Target, a DUF4890 domain-containing protein from Bacteroidales: MTVLCSLPMSAQKRGQRLSPEEMVNKKVEQLDKVLTLTDSQEKSVRSLYTDFYSKAIKREERKAKLDELNKSIEALLTDEQKKAFTEWNSKKAERASKRKQ

Starting antibody Fv, numbered sequentially along each chain: VH: EVQLQESGPSLVKPSQTLSLTCSVTGDSIEFYDWSWIRKFPGNKLEYMGYIYPGGSTYYHPSLKSRISITRDTSKNQYYLQLNSVTTEDTATYYCARHTPRYWGQGTSVTVSS VL: DIVLTQSPATLSVTPGDSVSLSCRASQSISEFLHWYQQKSHESPRLLIKYATTLLSGIPSRFSGSGSGTDFTLSINSVETEDFGMYFCQQQYTSLRTFGGGTKLEIK

Predicted structure:
């Protein structure tokens, strides 16, 4: 089965594609950089990303599935981490909006 | 608390296979990636490879033809096999858990006839 | 392969001096750089992850800065226990690589 959602957001090229495990590592590392995850949180977040990248997701479902994933991650966080997570996500949305102007 | 300990021979003859075991306590090896890293004489460190939670592996390209990293989740151990060793494989070998934050104590391996 | 060049190779200082150790990457690695200390007969110890995040239990005299290709480890007021080897390591690519190290030694 071709799993489009398991491929990196960057261009997919022969001989340069990232495996699902590599994508999970990159995402976990990005969150750990922003949030400073505990070992327990890291295990849970890794499991959530592993599940997310193991399933085929239709293009029209991608935003909803990503929102669902982010809510699951948020449920694992302390109040302080939630603030950082929200801020980080808001900055990504702001940058995307400015590029479309 | 997570602890890692390497075990295996300290002396291996050229052309033989180096086999090392990492025993892990305090965490399951089914989570995180688990690495083998070696330090050569002269203080150079090389990330040899690692095994992912799903069991697939990544290997240093220069070692790919002769390295194997495997695990036994029931024993909570993972393993290094390095085939066809030469004196240039003389090093201290470490097992480590992602990032890596936790390291074993290291085991010194000499390849000599 | 991403090459990490550490400088200087050796840095001789007196306890109480403040120092900076350089790690330069051959291409951008964003902030995916870690710093380790290794003393004689010990395993490496992670000091800083992701260029700037100090690990719990590491003295606050250690700090990290930089992103992209140029990274710095700073030690304010070096203590005798700080002498040893320092390595940077990138985790931006699947082939993880280390720098050649800087030896911090007593003058």
């Amino acid at each position: 089965m071709t799993v489009l959602c398991s491929l990196p957001m960057s261009a997919q090229k022969r001989g340069q594609r990232l495996s699902p495990e590599e994508m999970v590592n990159k995402k976990v590392e990005q969150l750990d950089k922003v949030l400073t995850l505990t070992d327990s949180q890291e295990k849970s977040v890794r499991s959530l990303y592993t599940d997310f990248y193991s399933k085929a997701i239709k293009r029209e479902e991608r935003k909803a599935k990503l929102d669902e994933l982010n809510k699951s991650i948020e449920a694992l966080l302390t109040d302080e981490q939630k603030k950082a997570f929200t801020e980080w996500n808001s900055k990504k949305a702001e940058r995307a909006s400015k590029r479309k102007q | 608390e997570v602890q890692l300990q390497e075990s295996g021979p300290s002396l291996v003859k050229p052309s033989q296979t180096l086999s090392l075991t990492c025993s892990v306590t305090g965490d399951s090896i089914e989570f995180y990636d688990w690495s083998w890293i070696r330090k050569f004489p002269g203080n150079k460190l090389e990330y040899m490879g690692y095994i992912y939670p799903g069991g697939s592996t990544y290997y240093h390209p220069s070692l790919k033809s002769r390295i194997s990293i495997t695990r036994d989740t029931s024993k909570n151990q993972y393993y290094l096999q390095l085939n066809s060793v030469t004196t240039e494989d003389t090093a201290t070998y470490y097992c480590a858990r992602h990032t890596p934050r936790y390291w074993g104590q290291g085991t010194s391996v000499t390849v000599s006839s | 392969d991403i090459v990490l060049t550490q400088s200087p190779a050796t840095l001789s200082v007196t306890p109480g001096d403040s120092v900076s150790l350089s790690c330069r990457a051959s291409q951008s690695i964003s902030e995916f750089l870690h710093w380790y200390q290794q003393k004689s007969h010990e395993s490496p110890r992670l000091l800083i992850k992701y260029a700037t995040t100090l690990l719990s239990g590491i003295p606050s005299r250690f700090s990290g800065s930089g992103s992209g290709t140029d990274f710095t480890l700073s030690i304010n007021s070096v203590e005798t226990e700080d002498f040893g080897m320092y390595f940077c390591q990138q985790q931006y690519t699947s082939l993880r690589t280390f720098g050649g190290g800087t030896k911090l030694e007593i003058k």

All structures, and all gains, losses and neutral effects described here, were computed rather than measured.

Once heavy-chain D27->G and F31->L were made, the binder was predicted to grip the target far more loosely than the starting design. In CDR-H1, D27 had formed a salt bridge with target K43, and F31 had rested against the same lysine. The variant removed both the charge and the ring, and could not be placed reliably on the target.

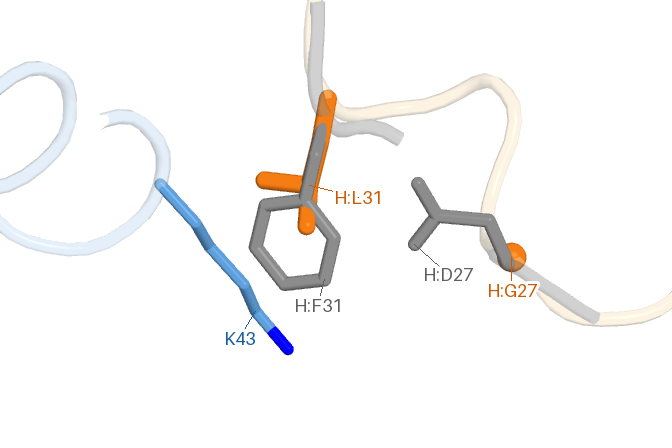
Heavy-chain D27->G and F31->L near target K43, with old side chains gray, new ones orange and target residues blue. Dashes in these pictures mark polar contacts in a single prediction; the text follows the consensus of the predictions, so the two can differ.

Predicted affinity following light-chain Y50->D and S94->K turned out much lower. Y50 in CDR-L2 had lain against target E29, D32 and K33, hydrogen-bonding to D32, while S94 in CDR-L3 had bonded to target E22. No dependable pose emerged, but an aspartate facing two acids was a plausible source of repulsion.

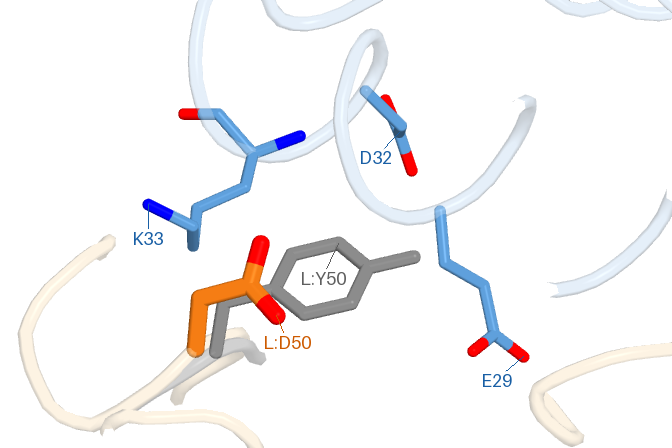
Light-chain Y50->D, overlaid on the parent's pose, with target E29, D32 and K33.

The modelled interface after light-chain Q91->S and Y92->F was more stable, and this variant became the parent sequence. The smaller S91 kept the hydrogen bond to target E29, although both CDR-L3 positions lost their backbone bonds to target K26. Salt bridges appeared from light-chain R96 to target E29 and from heavy-chain D33 to target R46, suggesting that the gain came indirectly, through better charge pairing.

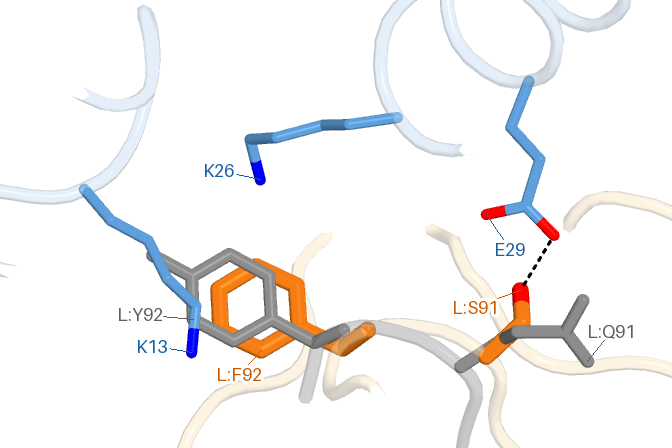
Light-chain Q91->S and Y92->F with target K13, K26 and E29.

Light-chain F32->W with S91->D was predicted to be highly detrimental relative to the parent sequence. F32 in CDR-L1 had packed against target E29 and K33, and S91 had bonded to that same glutamate. The variant's pose was uncertain; a bulkier ring and an acid beside target E29 could each have hurt.

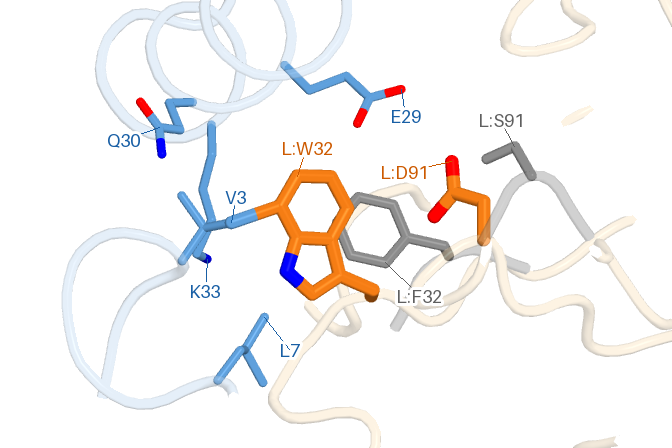
Light-chain F32->W and S91->D with target residues including E29, Q30 and K33.

Computed binding after heavy-chain D27->Y and light-chain F92->L was far worse than that of the parent sequence, and no convincing complex formed. F92 had made no stable target contact, so losing the salt bridge from D27 to target K43 seemed the likelier cause.

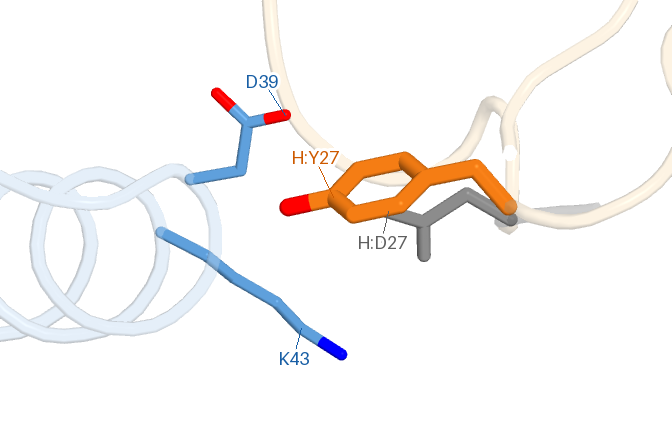
Heavy-chain D27->Y with target D39 and K43.

The variant with heavy-chain S56->N and light-chain S94->N was predicted to bind about the same, and was not kept. The asparagines preserved the serines' hydrogen bonds, to target E21 from CDR-H2 and to target E22 from CDR-L3. Either small polar side chain apparently served, and the added packing of N56 against E21 brought no evident benefit.

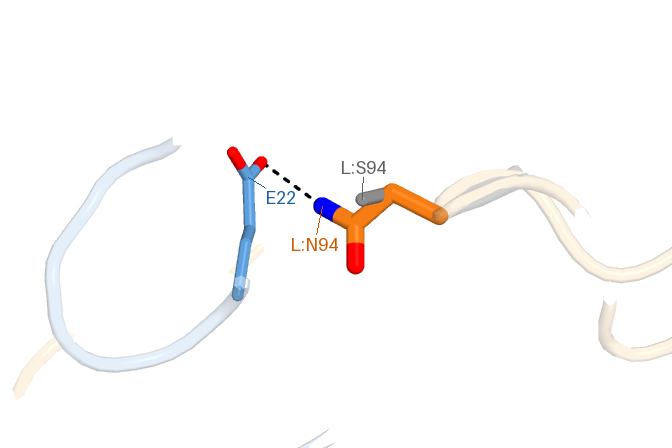
Light-chain S94->N beside target E22, with the parent overlaid on the new pose.

Once heavy-chain D33->Y and R97->P were made, the expected grip on the target was far looser. D33 had engaged target N25 and R46, and R97 in CDR-H3 had paired with target D39. Both charges were removed, proline may also have distorted the base of the loop, and the variant had no trustworthy pose.

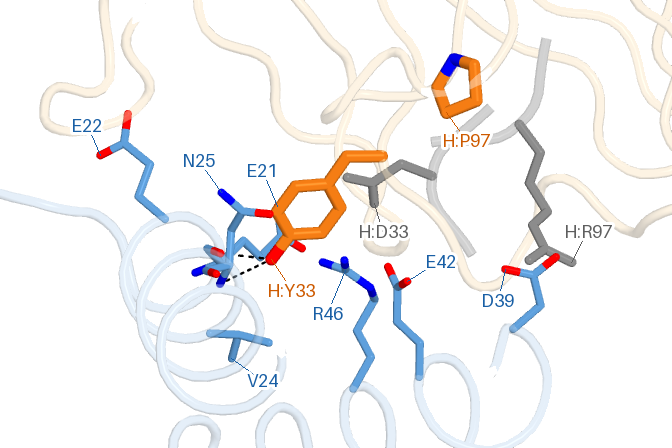
Heavy-chain D33->Y and R97->P with target residues including N25, D39 and R46.

Computed affinity following heavy-chain R97->I and light-chain S91->W came out much lower. Isoleucine lost the salt bridge to target D39, while tryptophan traded the hydrogen bond to target E29 for packing across N25, K26 and E29 and a backbone bond to K26. The binder shifted, and heavy-chain D33 lost both its partners. New contacts apparently could not repay the lost polar pairings.

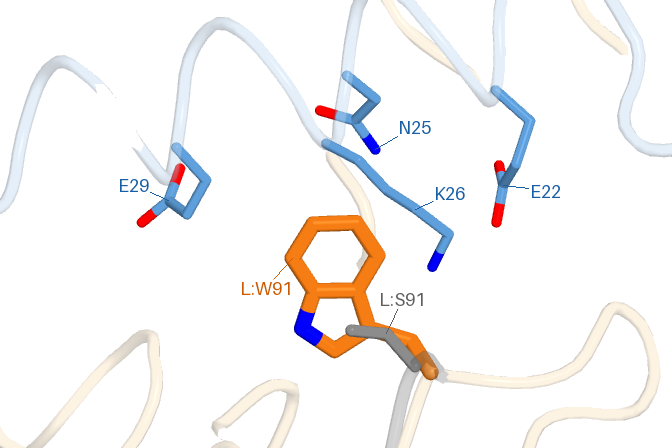
Light-chain S91->W near target E22, N25, K26 and E29, with the parent overlaid on the new pose.

After heavy-chain Y32->F and G54->S, the interface was modelled as more stable, and both mutations entered the parent sequence. F32 gave up the tyrosine's hydrogen bond to the backbone of target D39 but still lay against target E42 and K43. S54 packed against and hydrogen-bonded to target E21, where glycine had made no lasting contact. Either mutation could have supplied the gain.

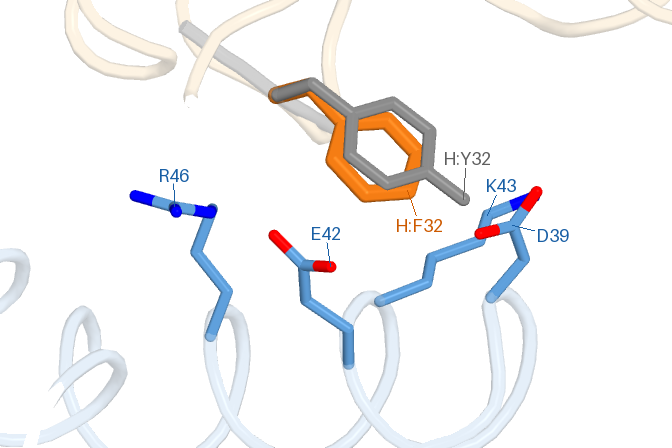
Heavy-chain Y32->F with target D39, E42, K43 and R46.

Heavy-chain Y102->H with light-chain Y50->E was predicted to harm binding severely. H102 in CDR-H3 only grazed target D39, to which tyrosine had hydrogen-bonded. E50 still touched target D32 and K33, but put a negative charge close to that aspartate. Repulsion may explain why the pose moved and heavy-chain D33 lost its bridge to target R46.

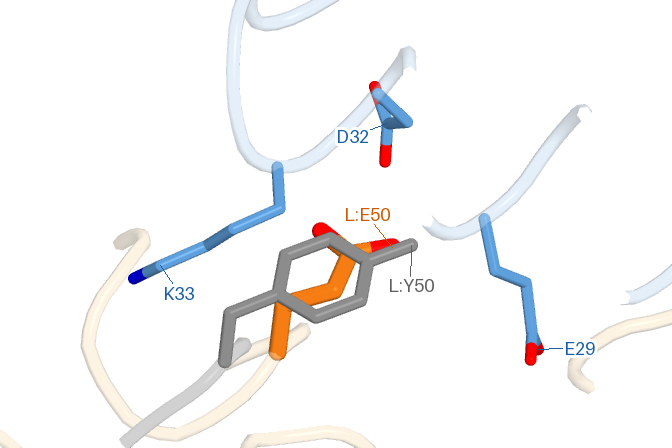
Light-chain Y50->E with target E29, D32 and K33.

Predicted binding after heavy-chain S54->G and light-chain S94->A was on par with that of the parent sequence, which was retained. The serines' hydrogen bonds to target E21 and E22 disappeared, though alanine still touched E22. Heavy-chain Y50 and Y52 formed new bonds to target E22, which perhaps compensated.

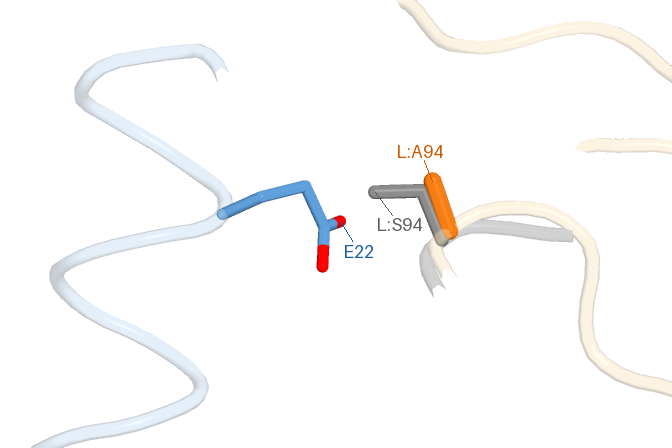
Light-chain S94->A beside target E22, with the parent overlaid on the new pose.

The variant with heavy-chain R101->K and light-chain Y50->P bound far worse in the prediction. Lysine kept the charge but not the salt bridge to target D39, possibly for lack of arginine's reach. Proline touched target E29 and K33 but lost the tyrosine's hold on target D32. The bridge from heavy-chain D33 to target R46 also broke.

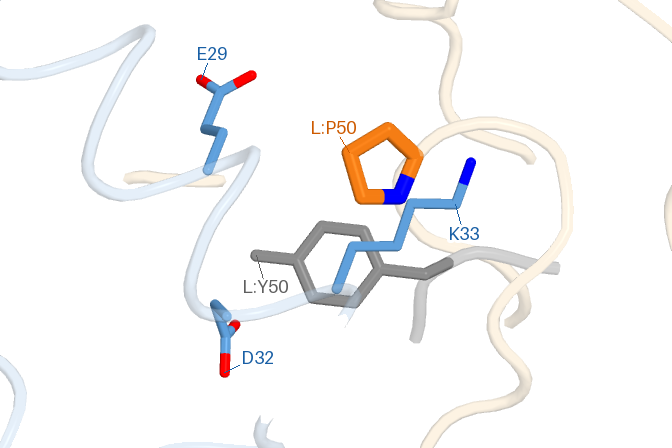
Light-chain Y50->P with target E29, D32 and K33.

With heavy-chain R97->Y and R101->F in place, the binder was expected to hold the target much more loosely. Both arginines had paired with target D39, whereas Y97 found no consistent partner and F101 merely brushed target D32. Salt bridges to target R46 and E29 vanished too, suggesting that the CDR-H3 charges helped seat the wider interface.

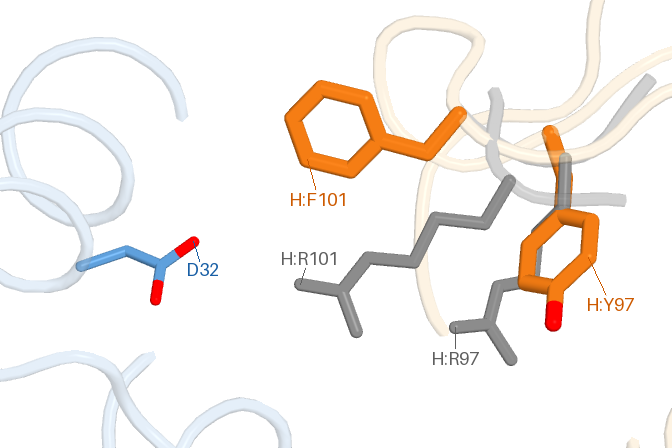
Heavy-chain R97->Y and R101->F near target D32, with the parent overlaid on the new pose.

Predicted affinity following heavy-chain F32->L and Y52->F turned out higher, and this variant became the parent sequence. L32 preserved the packing against target E42 and K43, and F52 reached target N25 as well as E21. Heavy-chain P53 now met target R46 and light-chain F92 made a backbone bond to target K26. Together these may have outweighed the lost hydrogen bond from heavy-chain Y102 to target D39.

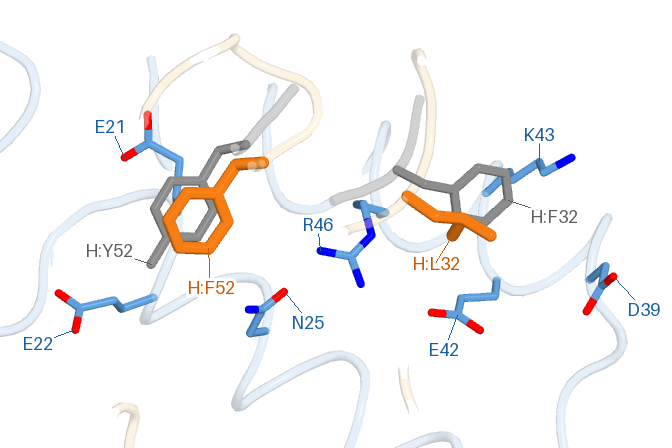
Heavy-chain F32->L and Y52->F with target residues including E21, N25, E42 and K43.

The modelled interface after heavy-chain Y50->R and F52->K was far less stable. Y50 had only skimmed target N25, while F52 had covered target E21 and N25. Positive charges might have seemed suited to the acids nearby, and without a reliable pose the contacts could not explain the drop.

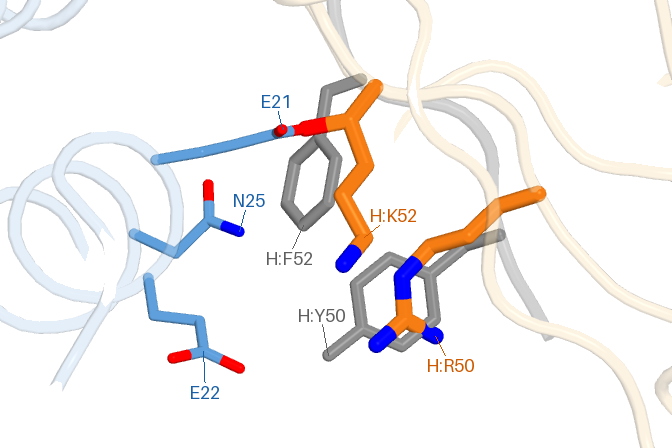
Heavy-chain Y50->R and F52->K with target E21, E22 and N25.

Heavy-chain F31->D with light-chain F32->Y was computed to be neutral for binding, and was not carried forward. D31 still lay against target K43, so a ring appeared unnecessary there. Light-chain Y32 kept contact with target E29 and K33 but not Q30, while heavy-chain L32 picked up target R46.

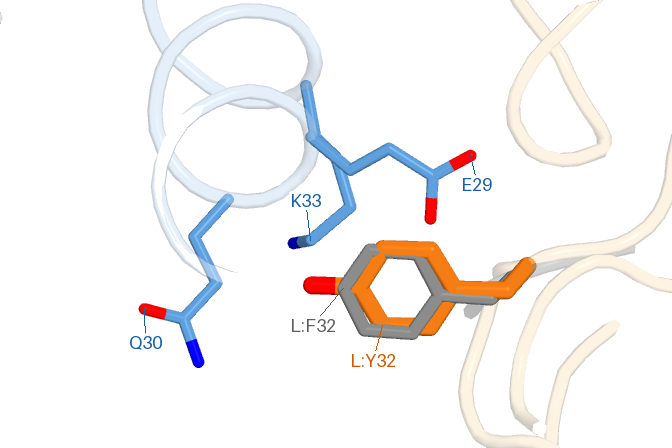
Light-chain F32->Y with target E29, Q30 and K33.

Expected binding after heavy-chain D33->L and S54->G was worse than that of the parent sequence. Leucine touched target N25 but could neither hydrogen-bond to it nor pair with target R46, and light-chain S91 lost its bond to target E29. G54 held target E21 through a backbone bond. Since glycine had been tolerated there earlier, the missing aspartate was the stronger suspect.

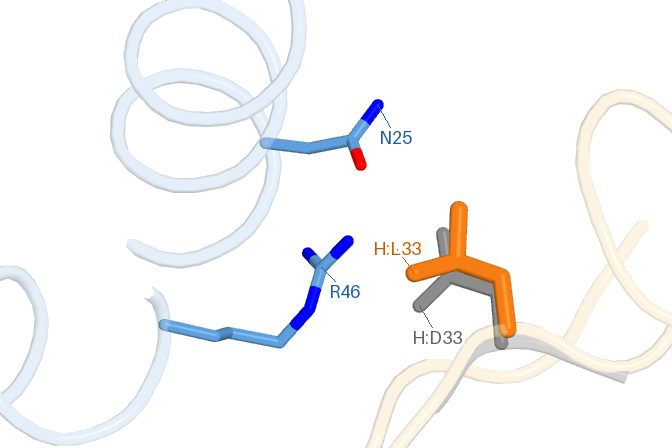
Heavy-chain D33->L with target N25 and R46.

The variant with heavy-chain L32->F and light-chain F32->Y was predicted to bind about the same, leaving the parent sequence unchanged. Heavy-chain F32 covered target E42 and K43 as leucine had, and light-chain Y32 again missed target Q30. Heavy-chain Y102 regained its bond to target D39 while heavy-chain P53 left target R46, apparently an even exchange.

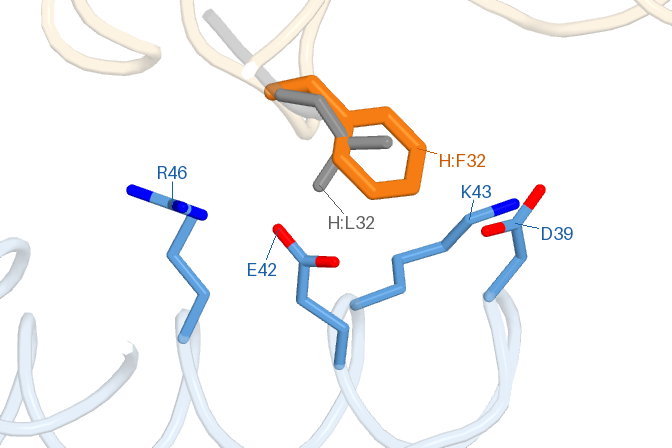
Heavy-chain L32->F with target D39, E42, K43 and R46.

The best design carried heavy-chain Y32->L, Y52->F and G54->S with light-chain Q91->S and Y92->F. It was predicted to bind far better than the start, through a confidently modelled interface.

Final sequence: VH: EVQLQESGPSLVKPSQTLSLTCSVTGDSIEFLDWSWIRKFPGNKLEYMGYIFPSGSTYYHPSLKSRISITRDTSKNQYYLQLNSVTTEDTATYYCARHTPRYWGQGTSVTVSS VL: DIVLTQSPATLSVTPGDSVSLSCRASQSISEFLHWYQQKSHESPRLLIKYATTLLSGIPSRFSGSGSGTDFTLSINSVETEDFGMYFCQQSFTSLRTFGGGTKLEIK

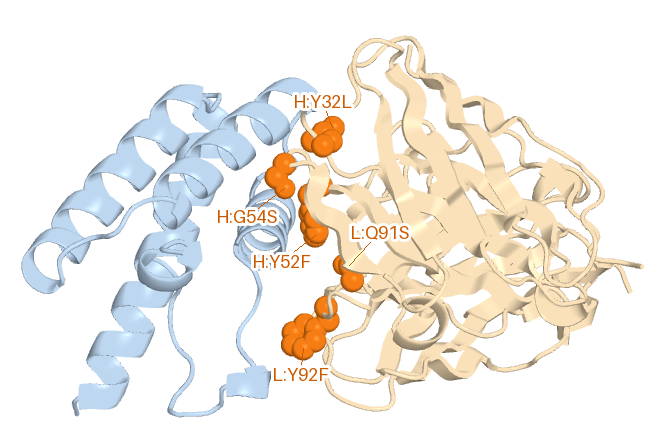
The final complex, with the target pale blue, the binder pale orange and side chains that differ from the start as orange spheres.

The predictions favored a binder that matched the charges along this target's helices. On the heavy chain, that meant aspartates at 27 and 33 for target K43 and R46, and arginine at 97 for target D39. Heavy-chain R101 also seemed worth keeping, though its bridge was absent from the final model. On the light chain, they favored Y50 against target D32 and K33, a small polar residue at 91 for target E29, and phenylalanine or tyrosine at 32. Light-chain E31, K49 and R96 formed further salt bridges and heavy-chain H98 bonded to target E42, but none was varied.

Around these, the models favored leucine or phenylalanine at heavy-chain 32 and a ring at heavy-chain 52. They tolerated aspartate at heavy-chain 31 and small neutral alternatives at heavy-chain 54 and 56 and light-chain 94. They disfavored variants that replaced salt-bridging residues with uncharged ones, put acids beside target E29 or D32, crowded light-chain 91, introduced proline at a contact, or made heavy-chain 50 and 52 basic. Because every variant paired two mutations, each preference at a single position remained an inference.